# Shaping a minibinder against a Panacea domain protein

The target is an antitoxin SocA-like Panacea domain-containing protein from Sutterellaceae, and the sequence used here may cover just one of its domains.

Target sequence: MTACEKAIRYLLAKMDEESGDVMTLPVLQKLLYYSQGFSLTMTGKPLFEEDFEVWQMGPVIPALFEKYGKEPGFRILNSSETGDPGLTADEKEGLDQVYLVYGQFSGWKLRDLVLADPLIAGAPIPSVIPKAAMRDAFLARLEVSGAYEADF

Starting minibinder, 77 residues: MKSFSNKNISESLLFLIGVLLFLIKRGQEDVVKKLLDSYLKRNKDKKEEVRKFFEDVILEVDDEETVKKFLEVLKSR

A model of the two together, with the target as the first chain:
Amino acid sequence: MTACEKAIRYLLAKMDEESGDVMTLPVLQKLLYYSQGFSLTMTGKPLFEEDFEVWQMGPVIPALFEKYGKEPGFRILNSSETGDPGLTADEKEGLDQVYLVYGQFSGWKLRDLVLADPLIAGAPIPSVIPKAAMRDAFLARLEVSGAYEADF
Amino acid sequence: MKSFSNKNISESLLFLIGVLLFLIKRGQEDVVKKLLDSYLKRNKDKKEEVRKFFEDVILEVDDEETVKKFLEVLKSR
């Protein structure tokens, strides 16, 4: 499994455990977006290598439409898996915090959040979001809140 | 965490909450204090409202150790 596939499996399991709701691709893409931003700022490393692109509906990893875009309503049907996907403790902790903060929102609220995101709102459609631009944009959120620049 | 969905919270504040929780779990309380101090200083006219907000948010976290550590840091500010 790629690092992106491991993160997806973790988030699917988390949603199933926490709410029992079925994950959809639009929601998954947005949770992955925040998870990557969190990883880039808090660990200095990407959680996964895939880049996001700016599309009309917000940030997307295009390859995920090829993998998960076939189900009605873009539902992602979770399969039963019993093994550890191989994420580190720091990766799991980052995913847990992102899910805690952002996973509570409806798909509509998540859509509103990403479309208002300065990194997304001003970008050409389509365009690739470089990881460095993601890191800088997410760090700036700490600076806008009055937070100290991170030395992590 | 129902408190997030019922409030008109900025993206910057949402991200900050995630960062603070992560840092508390890693034992980086000094960094958490600095981030909270910076945020409170920028919002000095609303300090009690801000403290109440963070208290309400952290009490929704299902990890007693994280909650205790955060509340101790918050009370010292």

The target's site is a largely helical surface with hydrophobic residues such as F38, M42, V101, F138 and L142, alongside charged D90, E93 and R141 and a tail ending in F152. The binder lays its first helix along this surface, with further contacts from its N-terminal loop and second helix.

Every structure and binding outcome here is computed, not measured. Each variant is built on, and compared with, the best design so far, which we call the template.

## 1. V19L

Consider V19L. Relative to the template, predicted affinity is lowered. The binder's V19, in helix 1, rests against target M42 and L142, and with leucine there the complex cannot be modelled reliably. Both side chains are hydrophobic, so the extra bulk may be the problem. Valine stays.

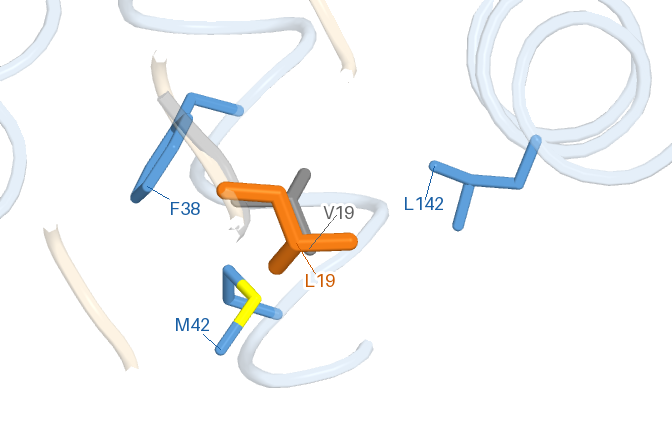
V19L beside target F38, M42 and L142, with the old side chain in gray, the new one in orange and target residues in blue. Dashes in these pictures mark polar contacts in a single prediction; a bond that most other predictions lack is treated as absent in the text.

## 2. M1L

Next is M1L. Predicted affinity for the target improves. At the tip of the binder's N-terminal loop, either residue touches target L100 and makes a backbone hydrogen bond to Q104. The contacts don't explain the gain, though leucine's less flexible side chain may help. M1L joins the template.

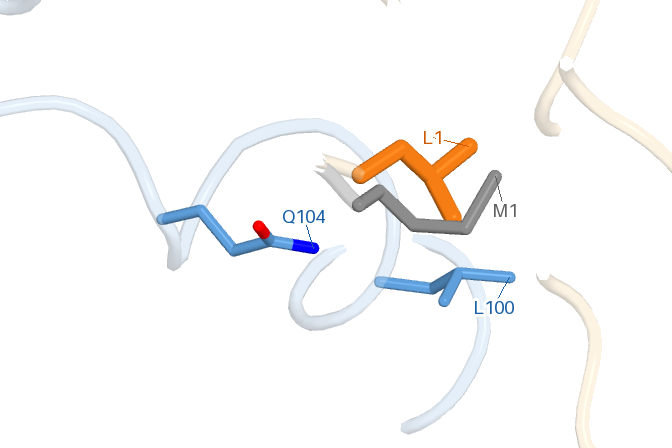
M1L with target L100 and Q104.

## 3. F22Y

For the F22Y variant, the interface is predicted to bind better. The ring, on helix 1, still lies against target F38, M42, E93 and G94. No new contact appears, but a hydroxyl plausibly suits this border between greasy and acidic surface. The change is kept.

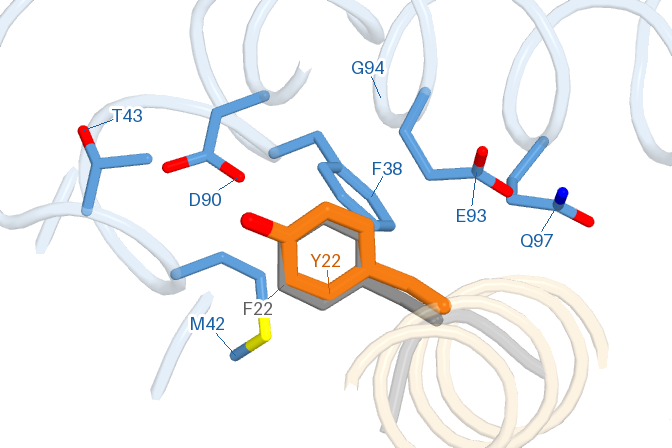
F22Y among target F38, M42, D90, E93 and G94.

## 4. S5Q

Consider S5Q. Modelled affinity is about level with the template's. Neither serine nor glutamine holds a steady target contact from this loop position, and small rearrangements elsewhere bring no clear benefit. The template keeps serine.

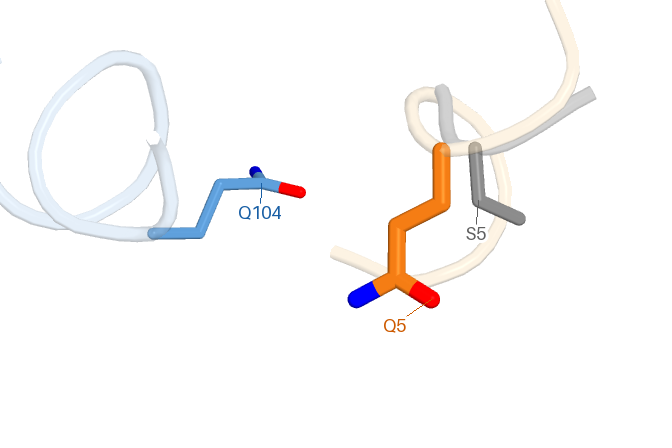
S5Q near target Q104.

## 5. L1A + F4H

Now take L1A + F4H. Predicted affinity falls sharply. In the template, the binder's L1 meets target L100 and Q104, while its F4 covers V101, Q104 and F105. Neither replacement keeps a steady contact, and the binder shifts. The loop probably needs hydrophobic bulk to hold on, though the two changes can't be judged separately. Both are dropped.

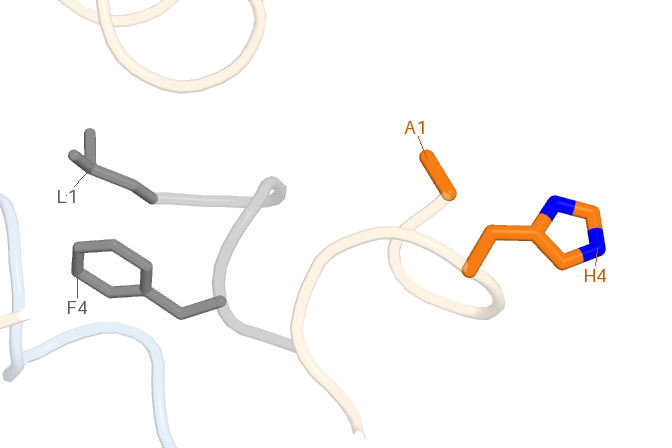
L1A + F4H, with the old binder laid onto the new pose and no target residue close enough to draw.

## 6. E11R + F15T

With E11R + F15T, computed binding is far weaker, and no dependable pose emerges. On helix 1, the binder's E11 sits near the like-charged target D117, so arginine looks reasonable. But threonine removes the F15 ring from among target F38, T41, F138, R141 and L142. That loss is a plausible cause, although this pair cannot establish it. The template stands.

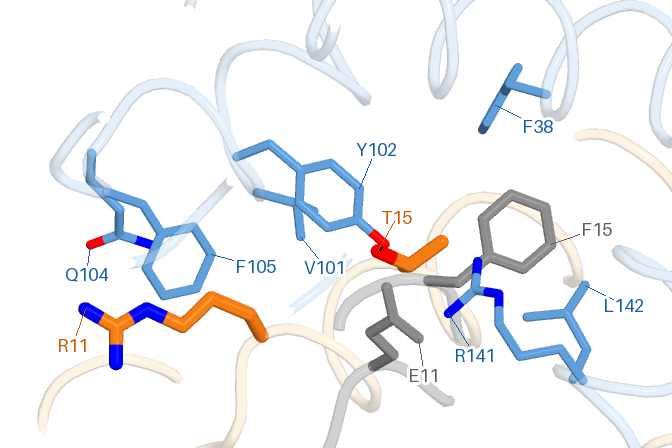
E11R + F15T with target F38, Y102, R141 and L142.

## 7. S5Q + G18A + V19A

Consider S5Q + G18A + V19A. Predicted affinity rises. The binder's G18 only grazes target F38, Q97 and V101, whereas alanine's methyl group settles against them. Next door, A19 keeps M42 but gives up F38 and L142. The binder's Y22 also gains a hydrogen bond to target D90.

Q5 still has no steady contact and made little difference alone, which points toward the two alanines. They may seat the helix better, but neither is tested separately. All three changes carry forward.

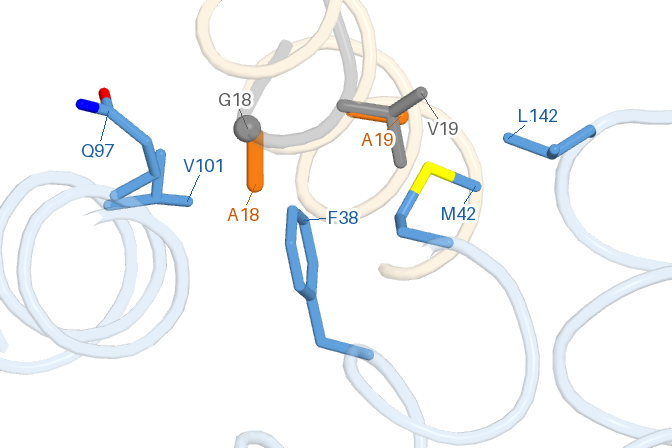
G18A + V19A against target F38, M42, Q97, V101 and L142.

## 8. L13A

Next comes L13A. Predicted affinity is much worse. Neither residue at this helix 1 position steadily touches the target, so the contacts don't account for the drop. Leucine may support the binder's own fold, and it stays.

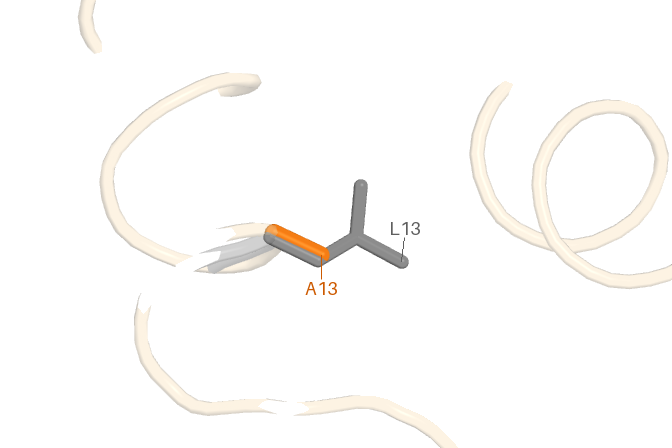
L13A, with no target residue close enough to draw.

## 9. L1R + Y22V + K34N

The L1R + Y22V + K34N variant is predicted to bind far more weakly. R1 loses the loop's hold on target L100 and Q104. V22 still reaches target F38 and E93, but loses M42, G94 and the hydrogen bond to D90. In helix 2, N34 gives up a salt bridge to target D151. The pose moves, and with so many losses no single change can be blamed. None is kept.

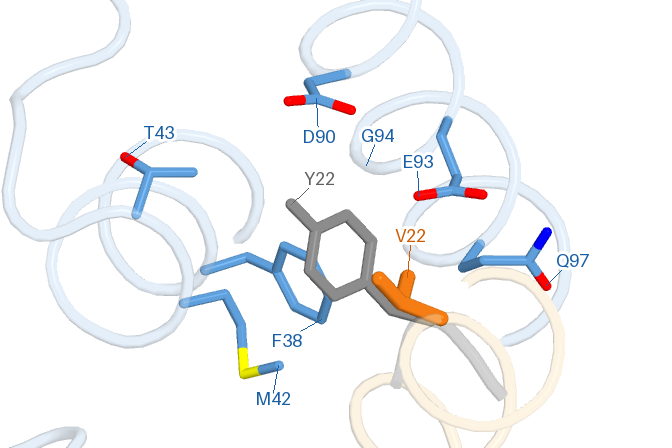
Y22V among target F38, M42, D90, E93 and Q97.

## 10. F15L + L16K + L35W

Consider F15L + L16K + L35W. Modelled affinity is greatly lowered. The binder's K16 gains a salt bridge to target E143, and W35, in helix 2, hydrogen-bonds to the backbone of target L142. Meanwhile L15 loses the ring's contacts with target G37, F138 and R141. The new polar links may not repay a less well filled pocket, though any of the changes could contribute. All are dropped.

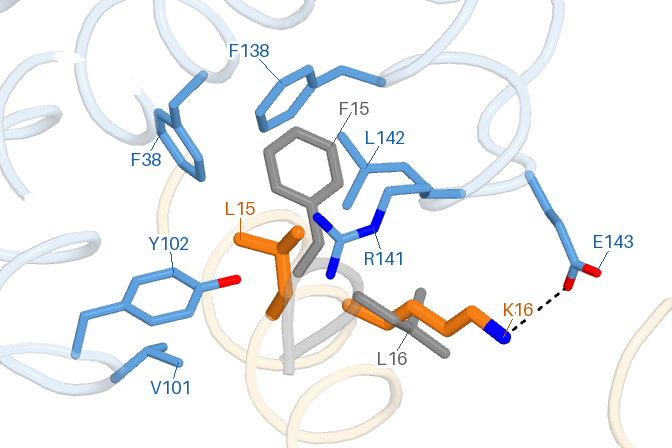
F15L + L16K with target F38, F138, R141, L142 and E143.

## 11. K34Y

Now take K34Y. Predicted affinity is roughly maintained. The binder loses its salt bridge to target D151 and shifts, with its F53 touching target F152 as its V31 lets go. The salt bridge appears dispensable, or else the new contact compensates. The template is unchanged.

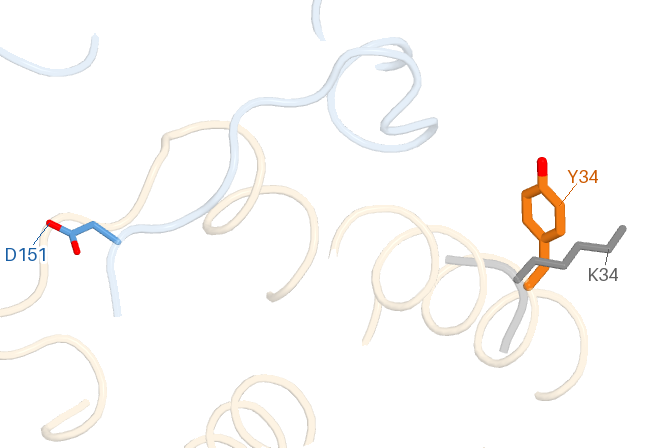
K34Y near target D151.

## 12. F4L + L21I

For F4L + L21I, the model predicts tighter binding. In the loop, L4 keeps target V101 but no longer touches Q104, while I21 in helix 1 meets target Q97 just as leucine did. The pose shifts: binder Q5 now hydrogen-bonds to target Q104, binder S10 bonds through the backbone to D151, and binder V50 reaches F152. Some other hydrogen bonds are lost. The benefit may lie in this reseating, and the pair is adopted together.

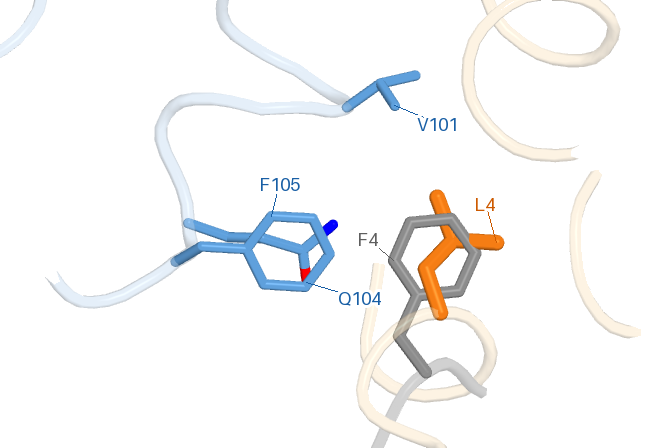
F4L beside target V101, Q104 and F105.

## 13. F15R

Consider F15R. Predicted affinity drops steeply. The binder's F15 nestles among target G37, F38, F138, R141 and L142, with a backbone hydrogen bond to Y102. Arginine trades all of that for a hydrogen bond to target S145. This change stands alone, so it shows directly how much the position matters. A charge seems ill suited to the mostly nonpolar pocket, and phenylalanine stays.

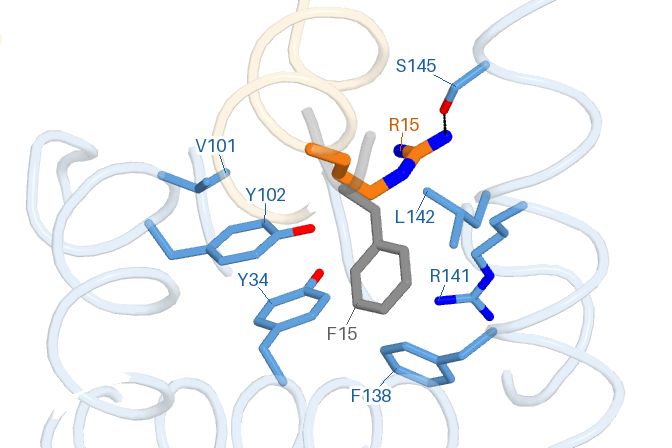
F15R with target Y102, F138, R141, L142 and S145.

## 14. S10N + F15S + K25H

Next is S10N + F15S + K25H. Computed affinity is much worse. N10, just before helix 1, loses serine's hydrogen bonds to target E149 and D151. S15 keeps the backbone bond to target Y102 and touches R141, but is too small to fill the pocket. H25 turns a salt bridge with target E93 into a hydrogen bond. Each could carry a cost, and none is kept.

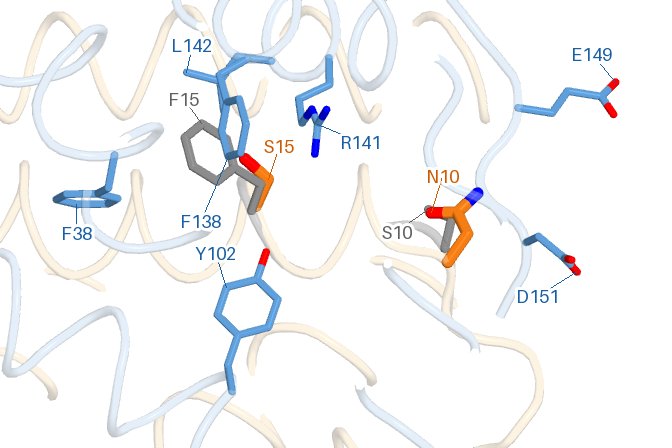
S10N + F15S with target F38, Y102, R141, E149 and D151.

## 15. F15E

With F15E, the interface is predicted to bind less well. Glutamate forms a salt bridge with target R141 and still touches F138 and L142, but loses G37, F38 and the bond to Y102. The charge pairing may explain why the penalty is milder than with arginine, yet it doesn't replace the ring. The template stands.

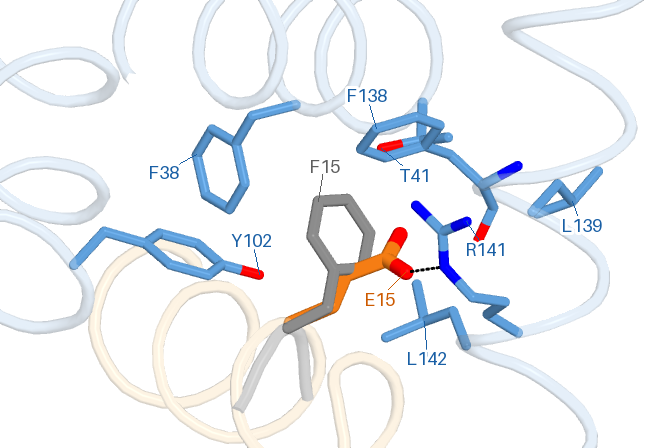
F15E among target F38, F138, R141 and L142.

## 16. L13F + A19D + K25R

Consider L13F + A19D + K25R. Predicted affinity is far lower, and the model cannot place the binder with confidence. In the template, binder L13 brushes target D151 and F152, A19 sits against M42, and K25 pairs with E93. Arginine preserves that positive charge, so an aspartate facing hydrophobic M42, or a bulkier residue at 13, is the likelier culprit. All three are dropped.

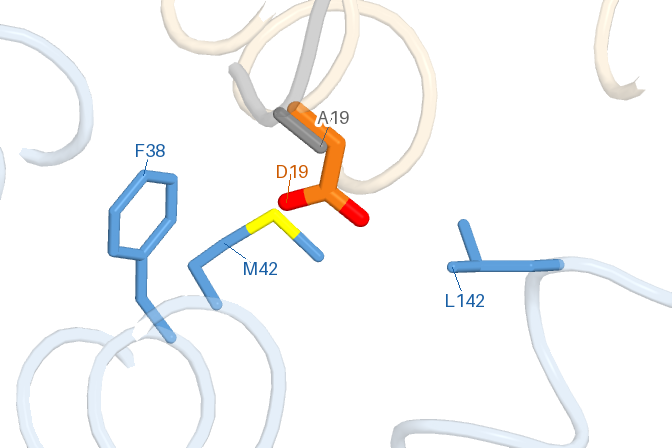
A19D beside target F38, M42 and L142.

## 17. F15K

Now take F15K. Modelled affinity worsens greatly. Lysine touches only target Y102, abandoning the ring's nonpolar contacts, and the binder shifts. As with arginine, a positive charge seems a poor match for a hydrophobic pocket bordered by target R141. Phenylalanine stays.

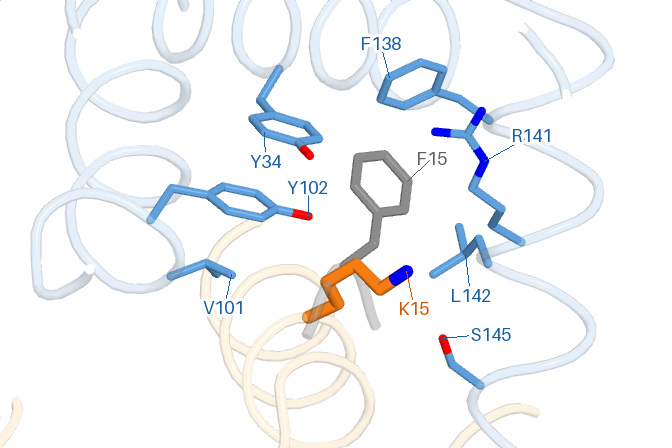
F15K with target Y102, F138, R141 and L142.

## 18. L23K

The L23K variant is predicted to bind about as well as the template. On helix 1, lysine keeps leucine's contact with target M42 and also reaches F152, while the hydrogen bond from binder Y22 to target D90 disappears. Lysine's long carbon chain can probably stand in for leucine here. The template keeps L23.

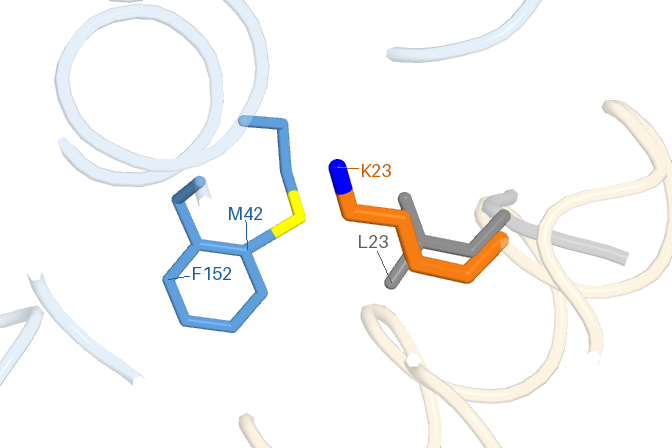
L23K beside target M42 and F152.

## What this target wants from a binder

The best design is variant 12, carrying M1L + F4L + S5Q + G18A + V19A + L21I + F22Y. It is predicted to bind far better than the starting design, with a confidently modelled interface.

Final sequence: LKSLQNKNISESLLFLIAALIYLIKRGQEDVVKKLLDSYLKRNKDKKEEVRKFFEDVILEVDDEETVKKFLEVLKSR

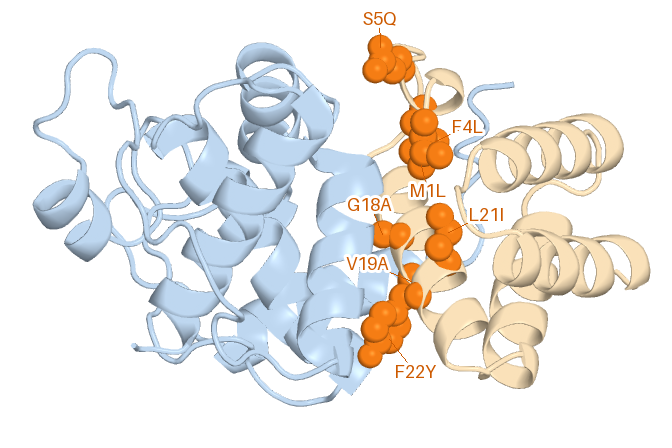
The final complex, with the target in pale blue, the binder in pale orange and side chains that differ from the start as orange spheres.

The predictions favor a helix anchored by phenylalanine at binder position 15, among target F38, F138, R141 and L142. One turn along, they favor small nonpolar residues, with alanines at 18 and 19 facing target F38, V101 and M42. At 22 they prefer tyrosine, whose ring covers target F38 and M42 while its hydroxyl can reach D90.

Around this core, the favored design has leucines at 1 and 4 against target L100 and V101, and positive charges at 25 and 26 opposite target E93 and D90. Binder positions 23 and 34 look more forgiving.

The predictions argue against charge at binder position 15, especially positive charge, against extra bulk at 19, and against stripping the N-terminal loop of its hydrophobic side chains. They also warn against trimming the binder's L13, even though it makes little contact with the target.